Tuning a helical minibinder against a Chitinophaga DUF2147 protein

A phenylalanine sits on a loop of the DUF2147 domain-containing protein from Chitinophaga, flanked by a glycine and a methionine. It marks one edge of a site that runs across hydrophobic strands to a positively charged loop. Here we follow variants of an 81-residue helical minibinder against that site. None of these binders has been made or assayed, so every structure and binding effect is a prediction.

Target sequence: MKTLAFFLLLITTSFTPDTILGKWTNADKSKELTLVKNGNAYTGTSEGKEILQNLVYSNGTYTGKVFLPKRKQTFPCTITLQGDDTIQITVKAGFMSQTKIWTRIK

Starting binder: SEEEEYVLLVLEFFSRDFLRRMARSSRRNIRVYGEKLRRLIAEGAPEEEIEEARERVEEAEEMRPFATDILRADAERLAAQ

Here is the predicted structure of the unmutated complex.
């Protein structure tokens, strides 16, 4: 009697919220955004200004605000990772929202 | 320039088409909810309904110039190239 022990190789991709850290660029590579950790939240800076603020990770999504400095306006935003090297940033204005794709700078 | 950098930053979160839609939606909401607000006040409607309509108008009155100012500045930037 043969006992077939089938070892299931579980390919586990270990996700950590800190995967968001680092430098990111927009689709045409004209802008750079640096995501860093500040306490229990993340912030994104561009050209020395904090544009993404108070990003808190929960259940696959980073949630915070976009701050647009000239008019001192804030908009709710969310970020999701698409693998290790692509993020979607969604910004909401009332019932409308816009999603943009950013890619990691290695 | 600093103005050009700001316009380009905004466009990385809000496309031109999105800003055009925002401007149109805001203009409509000012009209529609402004009329609704005046009607609700005249009818003596519950304060919650009046405040909801007022907030819709105020949001639209803030968003419309944001969208139109960015679109205007972008058009001026492109014309100067």

Each design is built from the best one so far, called the reference, and compared with it. Mutations carry forward only when a design becomes the new reference.

With L8Q+S15E+M22Y, predicted affinity falls. In the binder's second helix, Tyr22 adds contacts with target Ala93 and Phe95, but Glu15 in the preceding loop loses serine's hydrogen bond to target Gln98. Position 8 has no steady contact either way. The lost bond may contribute, though the mutations cannot be separated.

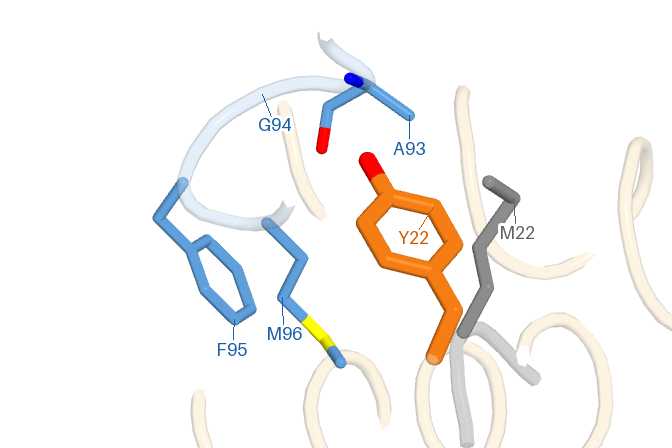
M22Y, with the old side chain in gray, the new in orange, and target Ala93, Gly94, Phe95 and Met96 in blue. Dashes in these pictures mark polar contacts in a single prediction; the text goes by what most predictions agree on, which may be fewer bonds.

L8W+R21W+F66L is a much poorer predicted binder. The tryptophans reach target Ser30, Lys31 and Met96. In the binder's third helix, however, Phe66 spans target Leu68, Gln73 and Phe75, and leucine keeps only Phe75, a plausible cost of removing the ring.

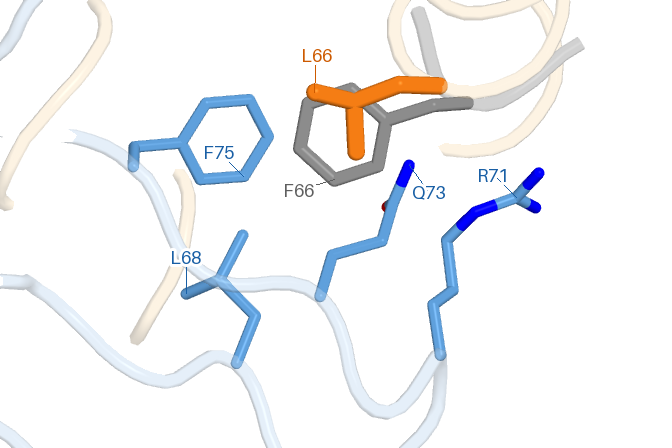
F66L beside target Leu68, Arg71, Gln73 and Phe75.

F13L alone is predicted to be deleterious. Phe13, on the binder's first helix, nestles among target Ile51, Leu52, Val66, Ile89 and Val91. Leucine only grazes this pocket, which suggests that it is too small to fill it.

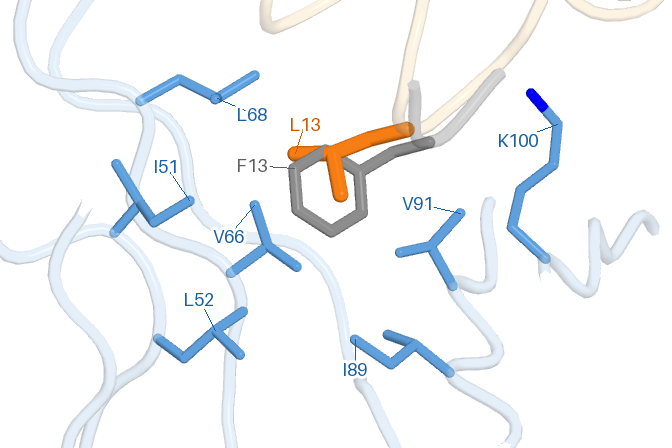
F13L among target Ile51, Leu52, Val66, Ile89 and Val91.

E5D+F18Q+M22F is predicted to bind far worse. Binder Phe18 lies along target Met96, Ser97 and Gln98, whereas glutamine holds only Gln98, albeit with a hydrogen bond. Losing that aromatic cover may outweigh binder Phe22 reaching target Ala93 and binder Asp5 escaping the like charge of target Glu47.

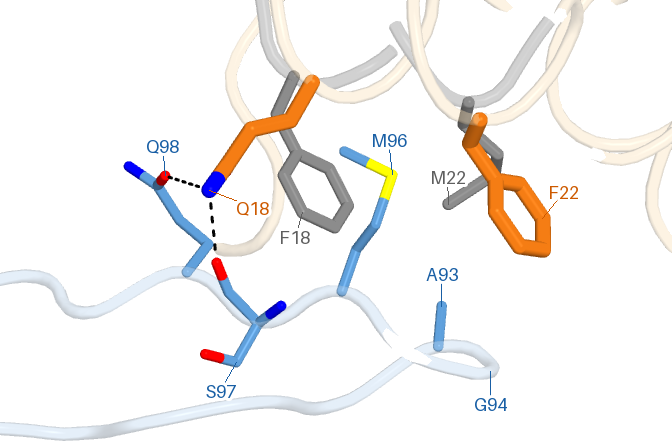
F18Q and M22F near target Ala93, Met96, Ser97 and Gln98.

F66D makes predicted affinity fall sharply. The aspartate forms hydrogen bonds with target Arg71 and Gln73 but leaves target Phe75. Polar bonds apparently cannot replace a large hydrophobic ring here, even next to a positive loop.

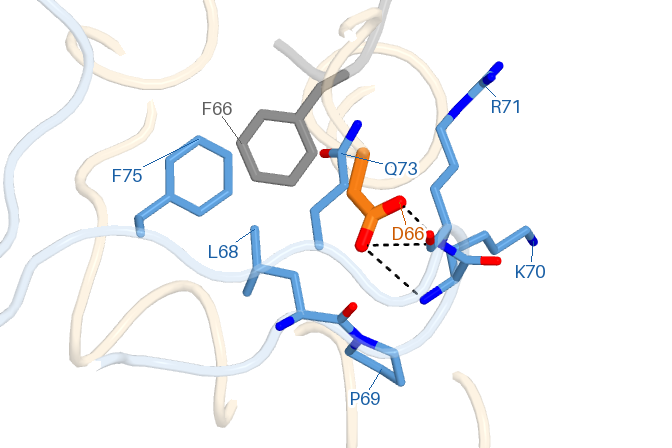
F66D with target Leu68, Arg71, Gln73 and Phe75.

Y6R+L9V+F18Y is predicted to be strongly deleterious. Binder Val9 and Tyr18 keep their predecessors' partners and add interactions. Binder Arg6 trades tyrosine's contact with target Lys70 for a hydrogen bond to Gln73. One possible cause is the positive charge it brings toward an already positive loop.

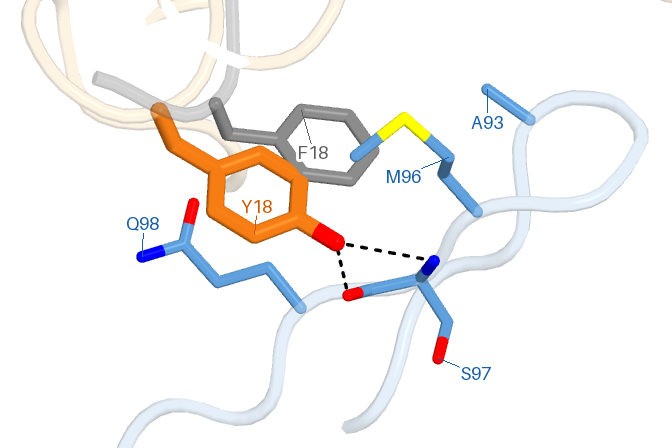
F18Y along target Ala93, Met96, Ser97 and Gln98.

E3I+F13Y+S15Q is a far poorer predicted binder, and its placement on the target is uncertain. It removes the charge that pairs with target Lys70, adds a hydroxyl to the ring in the hydrophobic pocket and lengthens the side chain bonded to target Gln98. Any of these could be responsible.

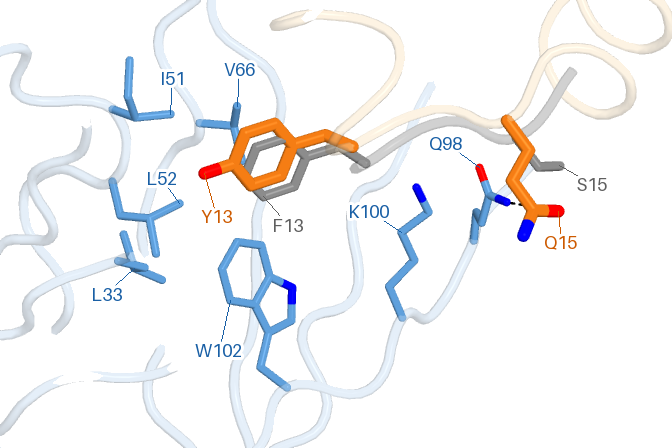
F13Y and S15Q with target Ile51, Leu52, Val66, Gln98 and Trp102.

For E12P+F14Y+F18R, predicted affinity falls steeply, and no reliable complex emerges. Proline may distort the first helix, while the other mutations put polar groups where binder Phe14 meets target Phe75 and Val91 and where binder Phe18 covers a strand.

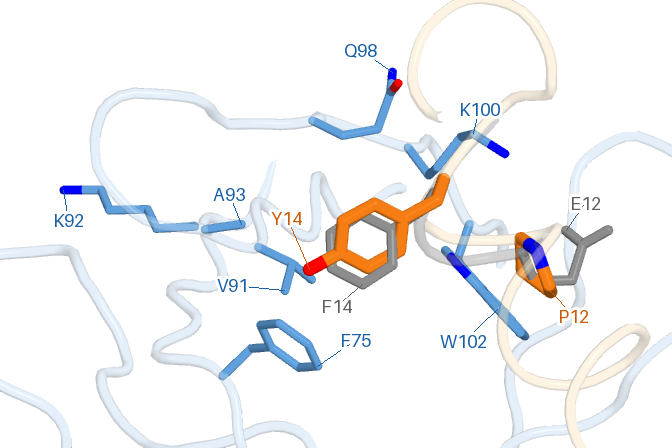
E12P and F14Y, overlaid on the reference pose, near target Phe75, Val91, Lys100 and Trp102.

F14M is predicted to be neutral. Methionine in this binder loop stays against target Phe75 but gives up Val91, so a flexible hydrophobic side chain seems an adequate substitute for the ring.

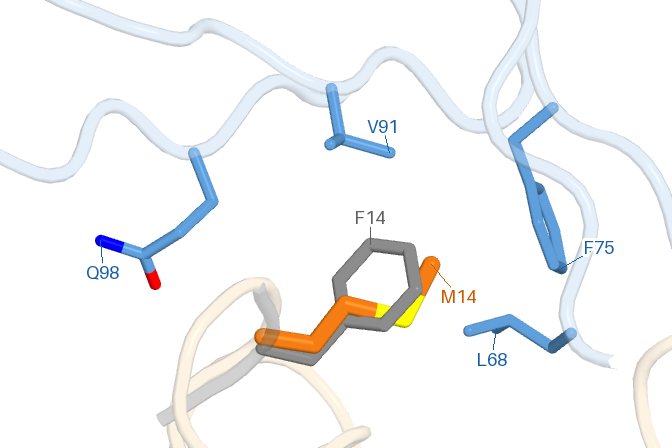
F14M near target Leu68, Phe75, Val91 and Gln98.

E12N leaves predicted affinity about level. Binder Glu12 hydrogen-bonds to target Asn26 but sits near the negative Asp28. Asparagine sheds both the bond and the repulsion, resting on target Lys31 and Trp102, and these effects may cancel.

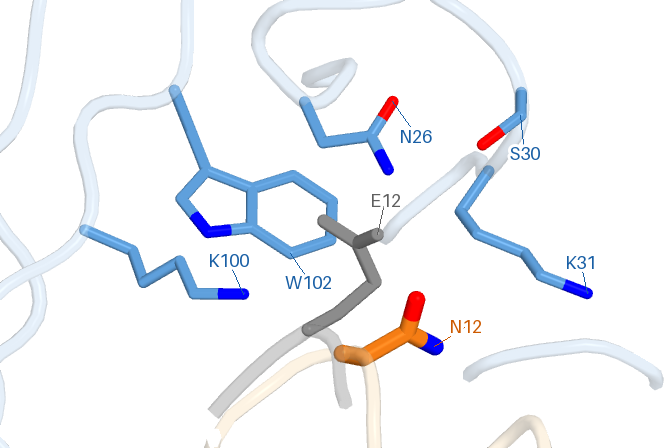
E12N beside target Asn26, Lys31 and Trp102.

E5R+L11W+S15W is predicted to bind much worse, with no dependable binding geometry. In the reference, binder Leu11 makes a backbone hydrogen bond to target Lys100, and binder Ser15 bonds to target Gln98. Bulky tryptophans may obstruct this close approach.

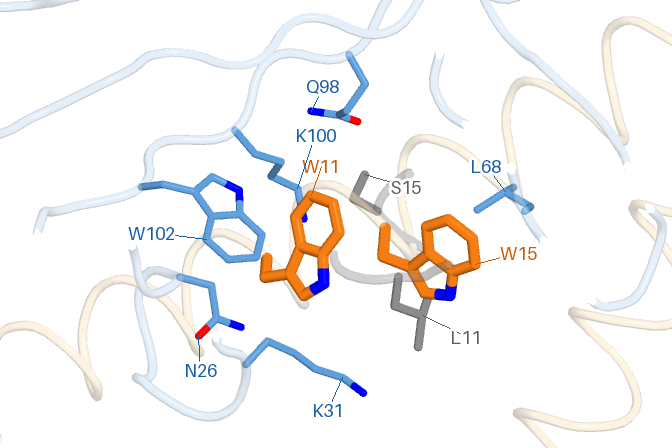
L11W and S15W, overlaid on the reference pose, near target Gln98, Lys100 and Trp102.

E3Y+E5W+R56V is an equally good predicted binder, or nearly so. Binder Tyr3 touches target Lys70 in place of a salt bridge, binder Trp5 turns a repulsion with target Glu47 into a hydrogen bond, and binder Val56 lets go of target Phe95. Either the changes balance or these positions matter little.

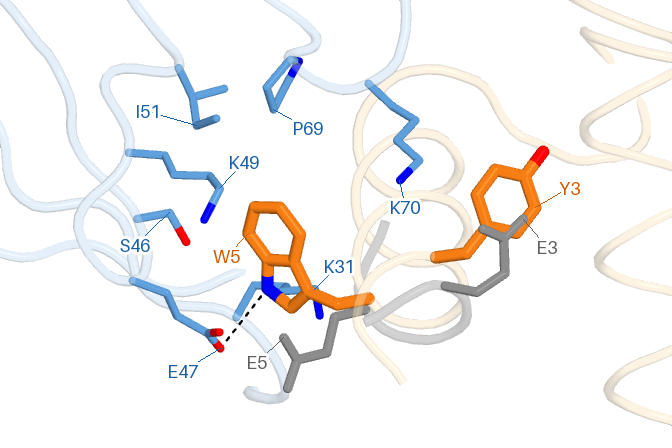
E5W and E3Y near target Glu47, Lys49 and Lys70.

With Y6Q+F13D+F66N, predicted affinity falls a long way, and the binder cannot be placed with confidence. Rings that fill the pocket and flank target Leu68 all become polar. The result agrees with the earlier single mutations at binder positions 13 and 66.

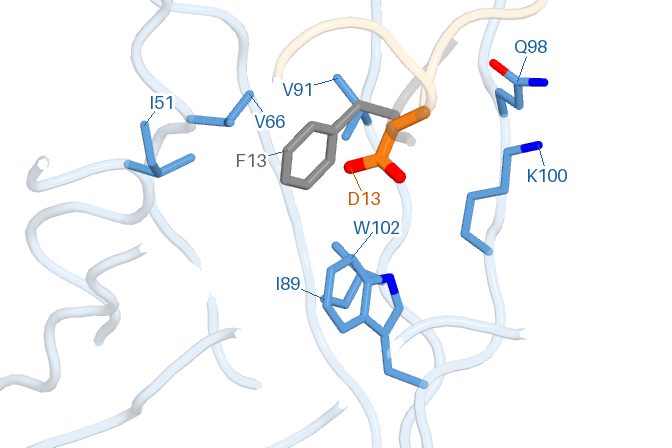
F13D with target Ile51, Val66, Ile89 and Val91.

L9Y+E59S+P65A is predicted to bind worse. Binder Tyr9 keeps target Ile51 and adds Lys31 and a hydrogen bond to Ser46. Position 65 stays out of steady contact, but binder Ser59 loses target Gly94 and binder Met63 loses target Phe75, perhaps because the third helix sits less snugly.

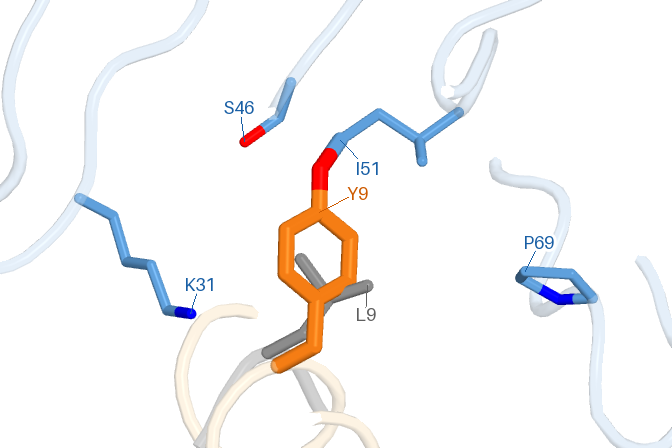
L9Y beside target Lys31, Ser46, Ile51 and Pro69.

With S25A, predicted affinity rises, and this design becomes the reference. Ser25, on the binder's second helix, only brushes target Met96. Alanine settles against target Phe95, while binder Met63 gains contact with target Gly94, Phe95 and Met96. Dropping the hydroxyl probably suits this nonpolar turn.

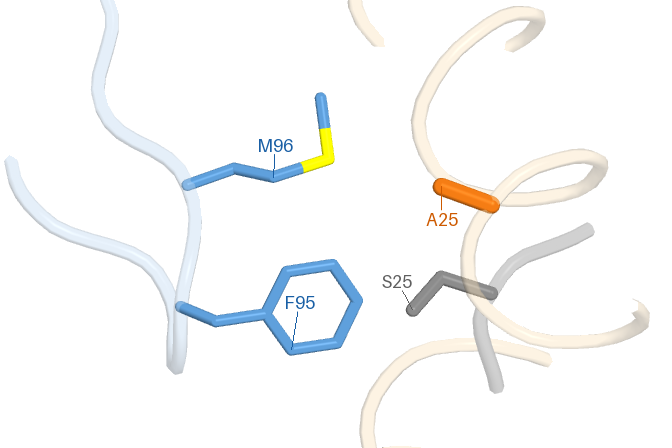
S25A next to target Phe95 and Met96.

L11V is predicted to be strongly deleterious. Both side chains merely skim target Lys100, so their contacts do not explain the result. Valine's branching is unfavorable in helices and may disturb the nearby loop, where binder Ser15 loses a backbone hydrogen bond to target Gln98.

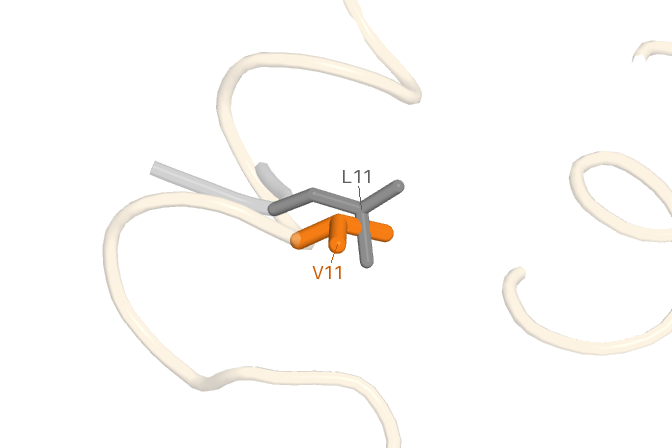
L11V, with no target residue close enough to draw.

M22I is predicted to be neutral. Isoleucine leans on target Met96 just as methionine does, suggesting that this position accepts different hydrophobic shapes.

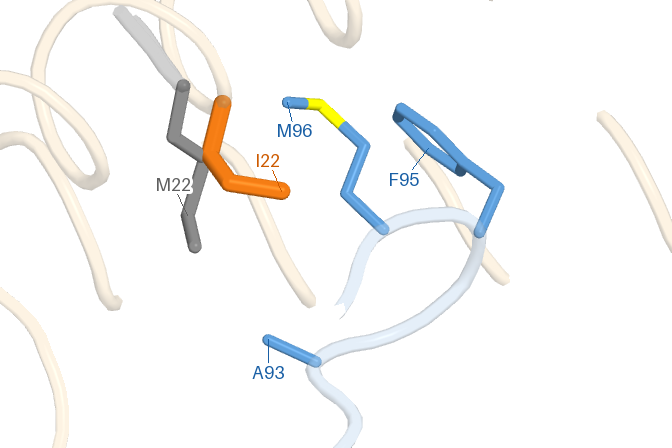
M22I near target Ala93, Phe95 and Met96.

E12S is a better predicted binder and joins S25A in the reference. The outgoing glutamate touches target Lys31 and has a backbone hydrogen bond to Lys100. Serine fits against target Asn26, Lys31 and Trp102, and binder Glu5 gains a salt bridge with that Lys31. Since asparagine earlier removed the charge without benefit, small size may be what helps.

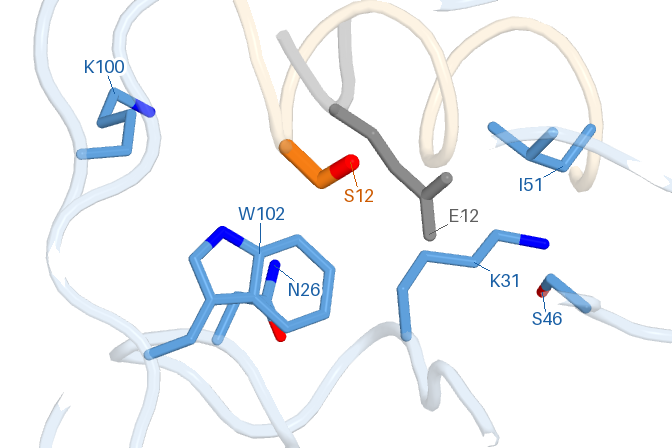
E12S among target Asn26, Lys31, Lys100 and Trp102.

Y6E+S12A+M22L is predicted to be beneficial and becomes the reference. Where binder Tyr6 rests on target Leu68, Pro69 and Lys70, glutamate hydrogen-bonds to the backbone of target Lys70 and Arg71 and forms a salt bridge with Arg71. Binder Glu3 also pairs with that arginine, as binder Asp69 releases it. Binder Ala12 keeps target Lys31 and Trp102, and binder Leu22 adds target Phe95. Charge matching is an attractive explanation, but no single mutation can take the credit.

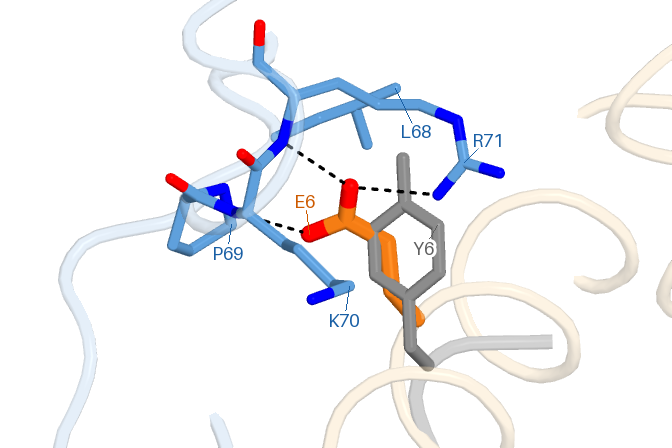
Y6E beside target Leu68, Pro69, Lys70 and Arg71.

This is the best design overall. It differs from the start by Y6E+E12A+M22L+S25A and is a far better predicted binder, with a confidently modelled interface.

Final binder: SEEEEEVLLVLAFFSRDFLRRLARASRRNIRVYGEKLRRLIAEGAPEEEIEEARERVEEAEEMRPFATDILRADAERLAAQ

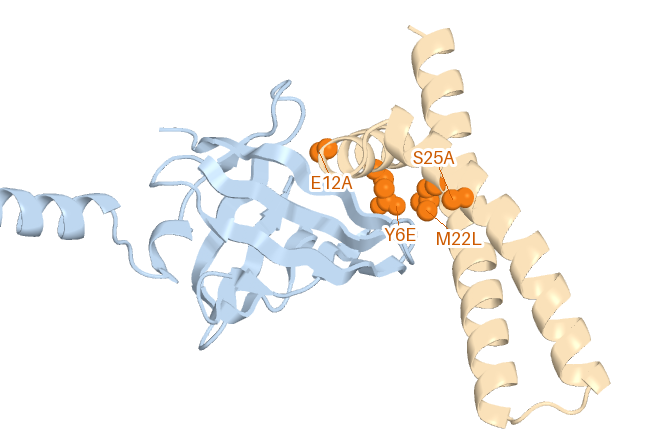
The final complex, with the target in pale blue, the binder in pale orange and the side chains that differ from the start as orange spheres.

The predictions favor a binder anchored by phenylalanines: Phe13 in the target's hydrophobic pocket, Phe66 against target Leu68 and Phe75, and probably Phe18 along target Met96 to Gln98, although that one changes only in combinations. Around these, binder position 14 accepts phenylalanine or methionine, and position 22 a medium hydrophobic side chain. Small residues suit position 25, facing target Phe95, and position 12, facing target Lys31 and Trp102. Acidic residues at binder positions 3 and 6 appear to complement the target's positive loop.

The predictions also favor keeping binder Leu11 and, less certainly, Ser15 with its hydrogen bonds to target Gln98. They argue against shrinking the anchors or making them polar, even when the replacement offers new hydrogen bonds.